Client: The target is the glucose transporter subunit IIA of the phosphotransferase system, from Enterococcus, and the binder is a small helical protein.
Target sequence: MFDLFKKKKTEAFFAPVDGQFVPLAEVSDPVFAQKMMGEGFGIQPTASEIYAPIKGTVTTIFQTKHAIGLKSTLGSEVLIHIGLDTVELAGEPFDVHVKEGQTVDEKTLLVTVDFEKVRSAGKEEVVLTLLTNGGESFDSLEKKKVNHSEQLKSIG
Starting binder sequence: RTKGAKKLLSYGEKRLEEGIIDFPEFLKKLKKLVEKYENKWAKKRFKINDKNIPLIESWRDPEVIFFVLKQIILELIKE

Folding the sequences together gives this model.
């Protein structure tokens, strides 16, 4: 009886891009580092392809495509924010491969980024994954190279 | 009870779309709303943003700020 109402309340978070893990607290922009946008983590990218960091659905593709909102199957609201101050690039570096409402998982390509355009505009490239309605920190995870779709942490 | 939260959400969406959203003003409205609910998460999230108004005012991405602030409103609507 009670077992029928028990549900596993953990969900896995995955690296969205190949690169170097960066604790959110170490990101140079205080808006992110002070957790104003939620807990999360950064990846300093070494590749151009950004994958979904969770299993869920696409809720929002921002007009300038520098950010994508997702909702996990357990209800976590997740924001992928590509670079710092990249709203100013008016979408030019970003080639989005998904639609609002689309079901995604860690193997789903979301966006391909022309990081040369990001660098040429003087913008930082760090790719942020933010839990905008959650509370668990990723700051204690080991600072290492990661591959896209690699599981980083389960939350719950 | 959720009519106030839904009204604030619609108000914010319209002001953002028109490019005239004033985040200090929006935060004042959100504060009044959050104070009416007994939701610990929403109060905590509101407090983080209320502490950092100068950063919000200088930040150049109103869509992302609104996306994050609306999570507080959506949590209250679930009530």
């Amino acid at each position: 009886m009670f077992d029928l109402f028990k549900k596993k309340k953990t969900e896995a978070f995955f690296a969205p891009v190949d690169g170097q893990f960066v604790p959110l607290a170490e990101v140079s922009d205080p808006v992110f580092a002070q957790k104003m946008m939620g807990e999360g983590f950064g990846i300093q990218p070494t590749a151009s392809e950004i994958y979904a960091p969770i299993k869920g659905t696409v809720t929002t593709i921002f007009q300038t495509k520098h950010a994508i909102g997702l909702k996990s199957t357990l209800g976590s609201e997740v924001l992928i924010h590509i670079g710092l101050d990249t709203v100013e690039l008016a979408g030019e570096p970003f080639d989005v491969h998904v639609k609002e409402g689309q079901t995604v998982d860690e193997k789903t390509l979301l966006v391909t980024v022309d990081f040369e355009k990001v660098r040429s505009a003087g913008k930082e490239e760090v790719v942020l994954t933010l839990l905008t309605n959650g509370g668990e920190s990723f700051d204690s995870l080991e600072k290492k190279k990661v591959n896209h779709s690699e599981q980083l942490k389960s939350i719950g | 009870r959720t009519k106030g939260a839904k009204k604030l959400l619609s108000y914010g969406e319209k002001r953002l779309e028109e490019g005239i959203i004033d985040f200090p003003e929006f935060l004042k409205k959100l504060k009044k709303l959050v104070e009416k609910y007994e939701n610990k998460w929403a109060k905590k999230r509101f407090k983080i943003n209320d502490k950092n108004i100068p950063l919000i005012e200088s930040w150049r991405d109103p869509e992302v700020i609104f996306f994050v602030l609306k999570q507080i409103i959506l949590e209250l609507i679930k009530e």
Structures and binding effects alike are computed by a model, not measured at the bench.

Client: The first step puts leucine in place of Phe67. What does that residue do, and how does the substitution fare?

Consultant: Phe67 sits on the binder's fourth helix, against the target's Phe62, Leu79 and Thr132. With leucine there, predicted affinity falls, so the parent sequence stays as it is. Leu67 still reaches Phe62 and Leu79 but loses Thr132, and the binder's Leu55 and Trp59 also drop contacts. A likely reason is that leucine is smaller than phenylalanine and lacks its aromatic ring.

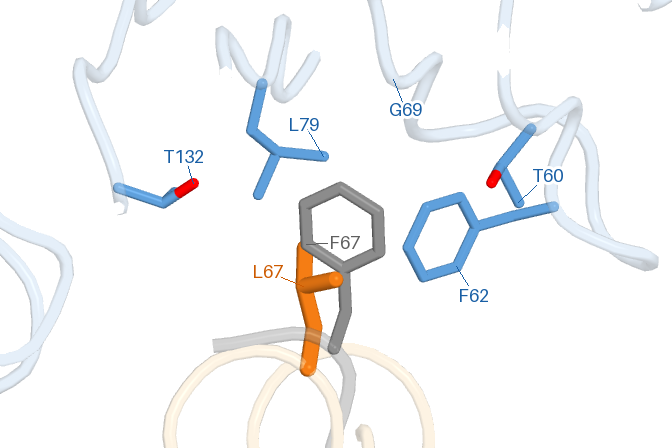
Phenylalanine (gray) and leucine (orange) at binder position 67, with the target's Thr60, Phe62, Gly69, Leu79 and Thr132 in blue. Dashes in these pictures mark polar contacts in a single prediction; the text goes by what most predictions agree on, which may be fewer bonds.

Client: Next, two substitutions on the third helix: lysine in place of Ile48 and arginine in place of Trp59. What is at stake?

Consultant: Ile48 rests on the target's Met36. Trp59 hydrogen-bonds to Asp29 and lies against Val31, Phe32 and Met37. The pair comes out far behind in the prediction, and the parent sequence is kept. The model can't place the changed binder with confidence, so there are no new contacts to read. Perhaps losing two hydrophobic side chains at once costs too much, but this step can't say which one matters more.

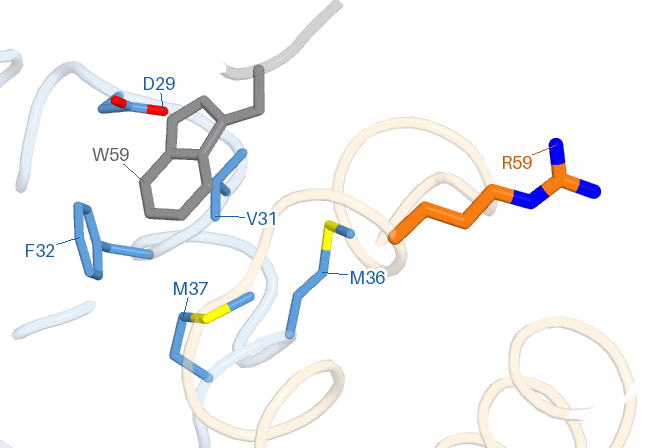
Arginine in place of Trp59, laid onto the earlier design's pose, near the target's Asp29, Val31, Phe32, Met36 and Met37.

Client: Now phenylalanine in place of Trp41, also on the third helix. What does the tryptophan touch?

Consultant: Only the target's Asn133. The predicted effect of the substitution is positive, and Phe41 joins the parent sequence. The new ring meets both Asn133 and Gly134. Nearby, the binder's Arg45 now hydrogen-bonds to the backbone of Met37 and Thr132, though it gives up the backbone of Lys35. Plausibly, the smaller aromatic ring suits this loop better than the bulkier one.

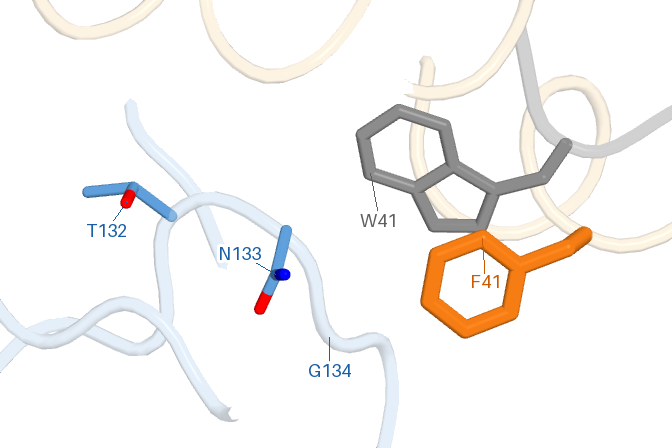
Phenylalanine in place of Trp41, beside the target's Thr132, Asn133 and Gly134.

Client: What if that Phe41 becomes asparagine, with alanine in place of Ile56?

Consultant: Phe41 is on Asn133 and Gly134, while Ile56, further along the same helix, is on Val31. By the model, the double variant is much less likely to bind, and the parent sequence is unchanged. No trustworthy placement comes back. Both substitutions remove hydrophobic bulk, which may be the trouble, but the two effects can't be separated.

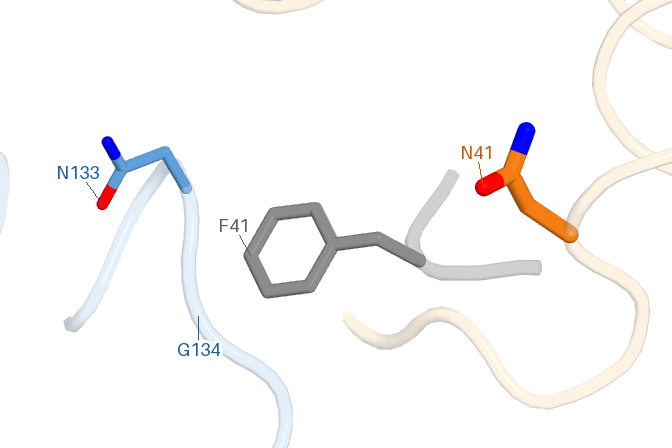
Asparagine in place of Phe41, laid onto the earlier design's pose, near the target's Asn133 and Gly134.

Client: The next step has serine in place of Asp61, in the loop before the fourth helix. What does the aspartate contribute?

Consultant: It hydrogen-bonds to the target's His66 and lies against Val87. Predicted affinity drops steeply with serine, which is not kept. The model no longer settles on a confident pose. Since this is the only substitution, the loss belongs to it. Serine is polar but carries no charge, so it may be a weaker partner for the histidine.

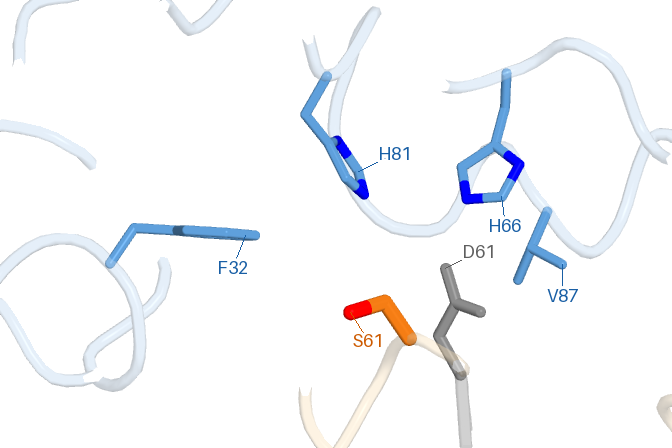
Serine in place of Asp61, with the target's Phe32, His66, His81 and Val87.

Client: Then tyrosine in place of Arg45 and aspartate in place of Asn52, both on the third helix?

Consultant: Arg45 hydrogen-bonds to the backbone of Met37 and Thr132 and also touches Gly38. Asn52 hydrogen-bonds to Gln34 and rests on Met36. The prediction puts this pair far behind the parent sequence, which carries on. Tyr45 meets only Gly134, and Asp52 keeps Met36 but not the bond to Gln34. Tyrosine has no positive charge and makes none of arginine's hydrogen bonds here, a probable part of the loss, though the two substitutions share the blame.

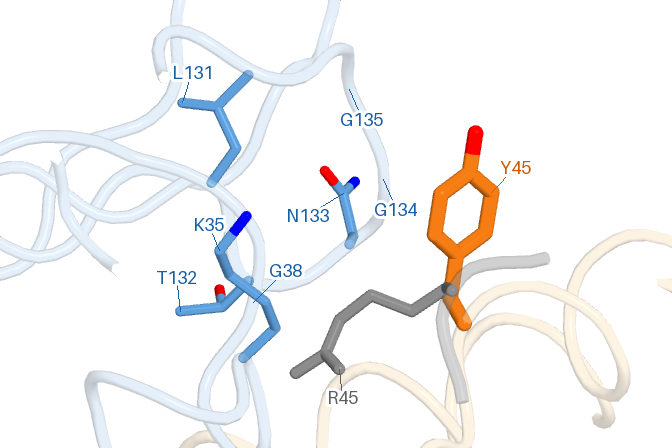
Tyrosine in place of Arg45, among the target's Lys35, Gly38, Leu131, Thr132, Asn133, Gly134 and Gly135.

Client: Here lysine in place of Ile48 is tried by itself, with Trp59 left alone. Does it hold?

Consultant: Ile48 still sits on Met36 in this parent. The predicted effect is strongly negative, and isoleucine stays. Lys48 loses Met36 and comes only marginally near the target's Lys35, while Phe41 lets go of Asn133 and Gly134. One inference is that a positive charge gains little beside another positive charge.

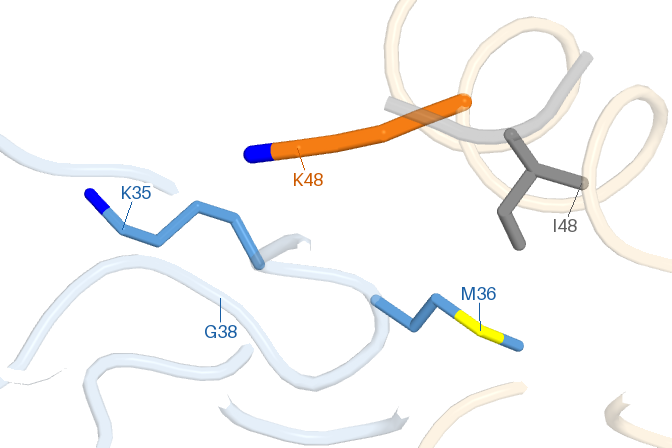
Lysine in place of Ile48, near the target's Lys35, Met36 and Gly38.

Client: Next come aspartate in place of Glu38 and isoleucine in place of Leu55. Is either at the interface?

Consultant: Glu38, in a loop, has no lasting contact with the target. Leu55, on the third helix, touches Pro30. Together they come out behind in the prediction, by less than the steepest losses so far, and neither is adopted. Ile55 moves to Met36, and the binder's Arg45, Lys47 and Asn52 each lose a contact. Leucine and isoleucine are equally greasy, so shape may matter here, but the pairing leaves that open.

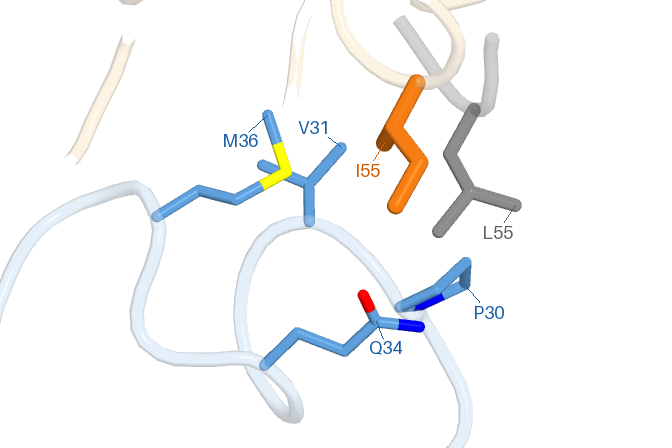
Isoleucine in place of Leu55, with the target's Pro30, Val31, Gln34 and Met36.

Client: Back at the loop, methionine takes the place of Asp61. Could a greasy side chain do better there?

Consultant: The aspartate's partners are unchanged: a hydrogen bond to His66 and contact with Val87. With methionine, the binder is far less likely to bind, by the model, so Asp61 remains. Again no confident placement emerges. Methionine has neither the charge nor the hydrogen-bonding ability of aspartate, which probably leaves His66 without a partner.

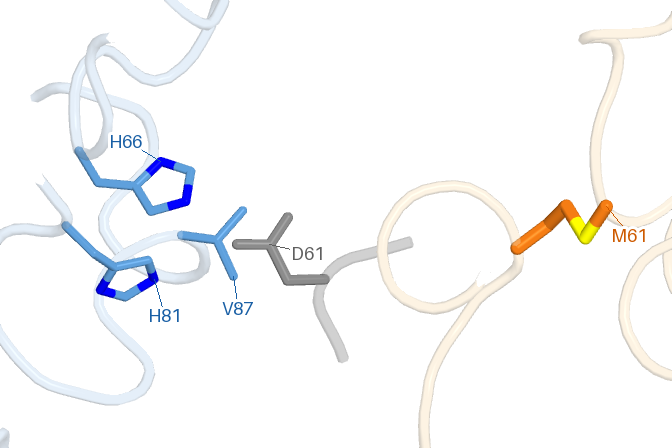
Methionine in place of Asp61, laid onto the earlier design's pose, near the target's His66, His81 and Val87.

Client: Now leucine in place of Val68, on the fourth helix. It is a modest change; what does the valine touch?

Consultant: The target's Met37 and Thr132. Even so, predicted affinity falls a long way, and valine is retained. Leu68 touches the same two residues, so its own contacts don't explain the loss. Elsewhere, Phe41 comes away from Asn133 and Gly134. The extra bulk may disturb the fit around it, but that is only a guess.

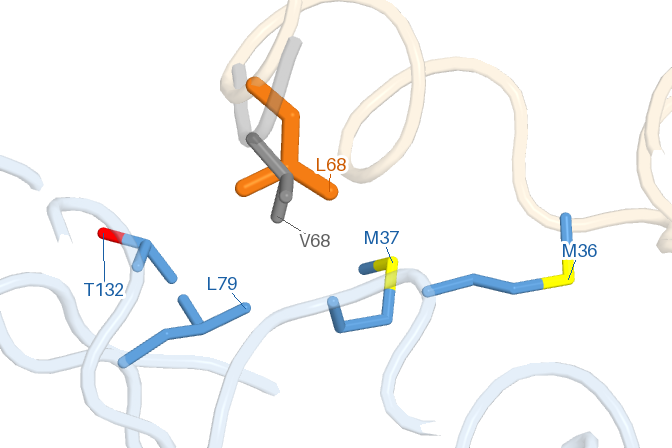
Leucine in place of Val68, beside the target's Met36, Met37, Leu79 and Thr132.

Client: And proline in place of Arg60, in the loop next to Asp61?

Consultant: Arg60 is only loosely engaged in this parent, close to Val87 and Glu88 without a firm contact. Proline comes out behind in the prediction and is dropped. Pro60 actually gains contact with Asp85 and Val87, so the listed contacts don't account for the result.

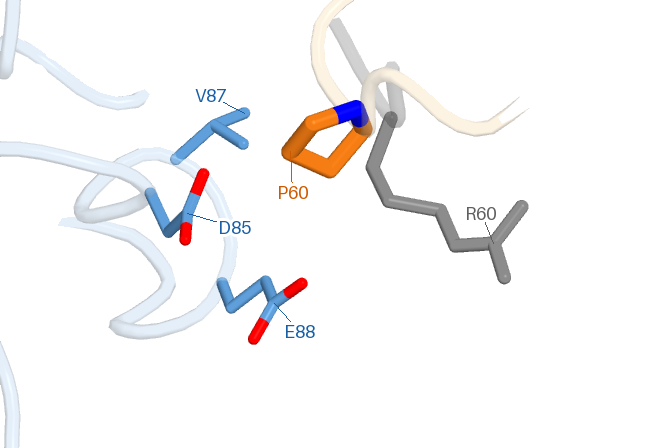
Proline in place of Arg60, near the target's Asp85, Val87 and Glu88.

Client: The next step puts histidine in place of Phe41 and alanine in place of Ile56. Can another ring stand in for phenylalanine?

Consultant: Phe41 holds Asn133 and Gly134, and Ile56 holds Val31. The predicted effect is heavily negative, and both original residues stay. The model offers no reliable pose. Histidine has a ring but is more polar than phenylalanine, which may count against it. Ile56 is lost at the same time, though, so histidine is not judged alone.

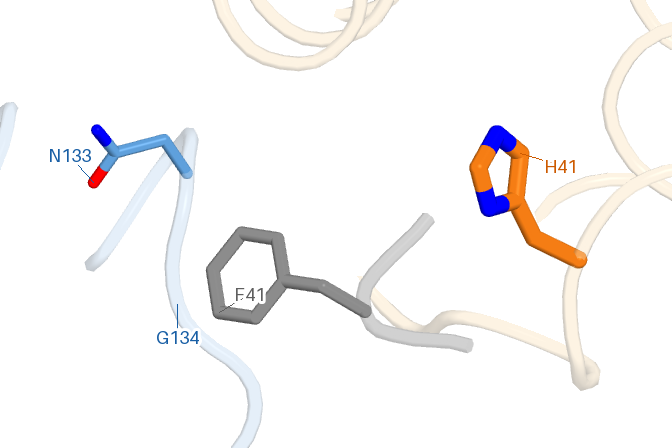
Histidine in place of Phe41, laid onto the earlier design's pose, near the target's Asn133 and Gly134.

Client: Arginine in place of Trp59 returns, now with phenylalanine in place of Ile77 and Ile48 intact. What happens?

Consultant: Trp59 hydrogen-bonds to Asp29 and lies on Val31 and Phe32; Ile77, on the fourth helix, has no steady contact with the target. This time predicted affinity rises, and both substitutions enter the parent sequence. Arg59 forms salt bridges with Asp29 and Asp85 and still touches Val31. Its positive charge between two acidic residues is a sensible explanation, but Phe77, which also stays clear of the target, may contribute.

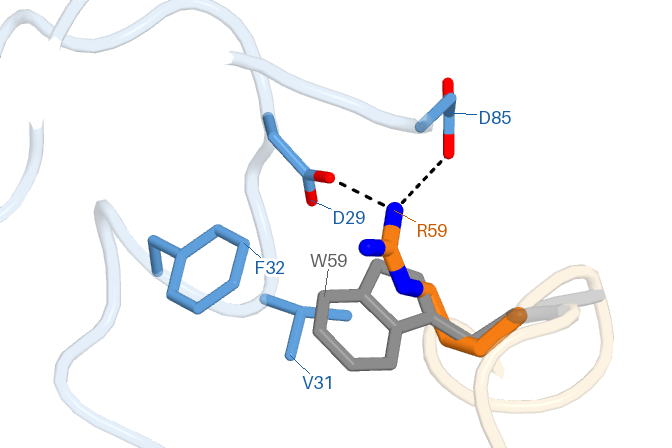
Arginine in place of Trp59, with the target's Asp29, Val31, Phe32 and Asp85.

Client: With that parent, glutamate replaces Lys7 on the first helix, and serine replaces Asp61. Is the loop more forgiving now?

Consultant: Lys7 makes no steady contact with the target, while Asp61 still pairs with His66 and touches Val87. The variant lands far behind the parent sequence, which is retained. Ser61 keeps Val87 but loses His66, and the whole binder shifts, costing Arg59 its salt bridge with Asp29. Losing aspartate's charge probably hurts, though Glu7 shares the step.

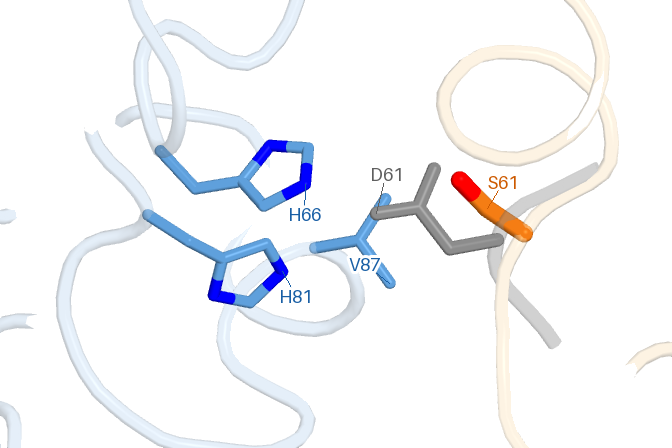
Serine in place of Asp61, near the target's His66, His81 and Val87.

Client: Three substitutions come together next: lysine in place of Ile48, aspartate in place of Pro54, and isoleucine in place of Arg60. What do the old residues do?

Consultant: Ile48 rests on Met36, Pro54 has no steady target contact, and Arg60 forms a salt bridge with Glu88. The trio comes out ahead in the prediction, and all three are carried forward. Lys48 now hydrogen-bonds to the backbone of Gln34 while touching Met36, and Ile60 lies on Val31 and Phe32. Hydrophobic Ile60 suits those greasy neighbors, a reasonable inference, but no single substitution can claim the gain.

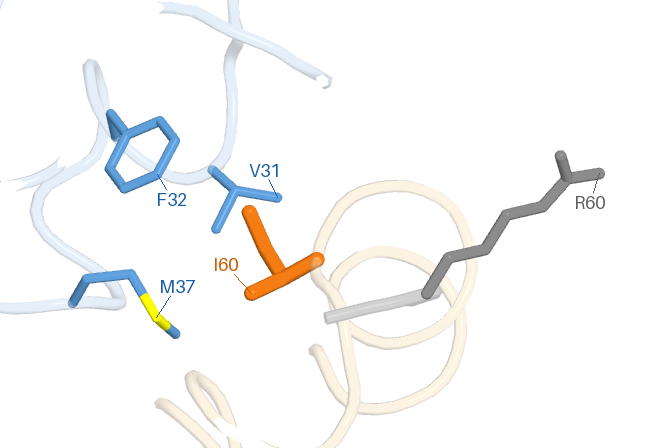
Isoleucine in place of Arg60, with the earlier binder laid onto the new pose, near the target's Val31, Phe32 and Met37.

Client: Now methionine in place of Leu16, on the first helix. Does that reach the target at all?

Consultant: No, Leu16 has no steady contact with it. Yet predicted affinity falls sharply, and leucine stays. The model loses its confident pose. Contacts can't explain this; an effect on the binder's own packing is possible, but the prediction doesn't show it.

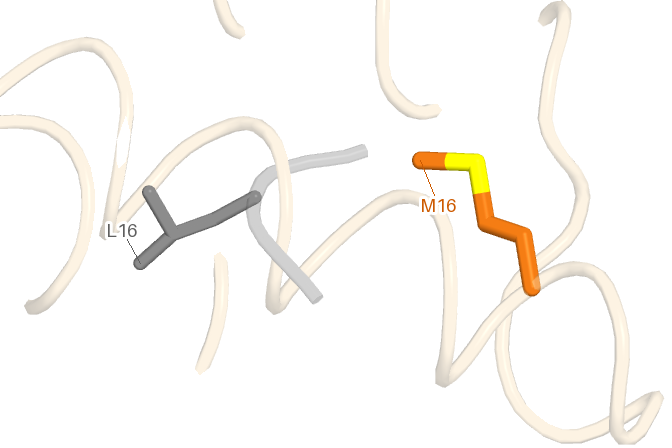
Methionine in place of Leu16, laid onto the earlier design's pose, with no target residue close enough to be drawn.

Client: What about leucine in place of Ala5 and leucine in place of Asn49?

Consultant: Ala5, on the first helix, is away from the target. Asn49, on the third, hydrogen-bonds to the backbone of Met36. The model sees practically no difference, so the parent sequence stands. Leu49 has only fleeting contact with Met36 and Met37, but Arg45 picks up hydrogen bonds to the backbone of both. Those may offset the lost one.

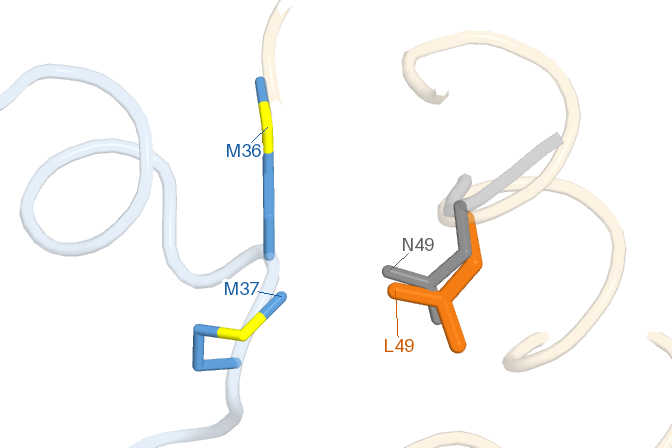
Leucine in place of Asn49, beside the target's Met36 and Met37.

Client: Then serine in place of Glu18, glutamate in place of Lys47, and serine in place of Asp61?

Consultant: Glu18 and Lys47 lack steady target contacts; Asp61 keeps its hydrogen bond to His66 and its place on Val87. The triple variant is less likely to bind, by the model, and isn't adopted. Ser61 holds on to Val87 only, and Asn49 loses its hydrogen bond. The missing partner for His66 is a likely factor, with the other two substitutions still in play.

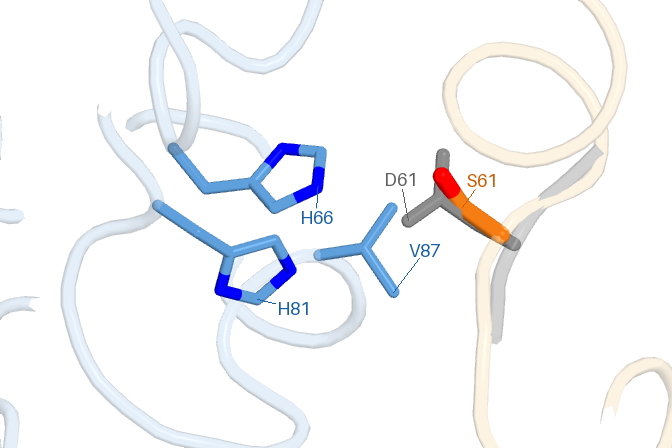
Serine in place of Asp61, with the target's His66, His81 and Val87.

Client: So which sequence is best overall, and what sets it apart from the start?

Consultant: The best is the parent sequence formed when Lys48, Asp54 and Ile60 came in. It also carries Phe41, Arg59 and Phe77, and its predicted affinity is far above the starting design's.
Final binder sequence: RTKGAKKLLSYGEKRLEEGIIDFPEFLKKLKKLVEKYENKFAKKRFKKNDKNIDLIESRIDPEVIFFVLKQIILELFKE

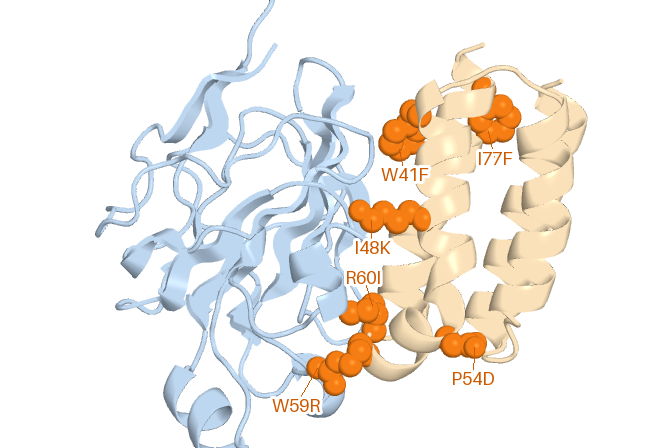
The whole final complex, with the target in pale blue, the binder in pale orange, and the side chains that differ from the start as orange spheres.

Client: What, then, does this target want from a binder?

Consultant: The predictions favor a greasy core with charged or polar groups placed at particular spots around it. At position 67, phenylalanine fills the patch of Phe62, Leu79 and Thr132 better than leucine. Valine suits position 68, where even leucine costs a great deal. Position 41 favors phenylalanine over tryptophan beside Asn133 and Gly134; asparagine and histidine fare badly, though always alongside the loss of Ile56.

Asp61 is the clearest polar need. Serine and methionine each fail there alone, so keep an acid facing His66. Arginine at 59 can pair with Asp29 and Asp85, but it fails alongside Lys48 in the starting design and succeeds later alongside Phe77. Lysine at 48 also depends on its setting: it fails alone, then belongs to a winning trio. Isoleucine at 60 arrives in that same trio, against Val31 and Phe32, whereas proline there does worse.

Keep Arg45 for its hydrogen bonds to the target's backbone, remembering that tyrosine was tried only together with a change at Asn52. Asn49 looks more negotiable. Avoid trimming hydrophobic contacts or taking the charge from position 61, and don't assume that residues far from the target are free to change, as Leu16 shows.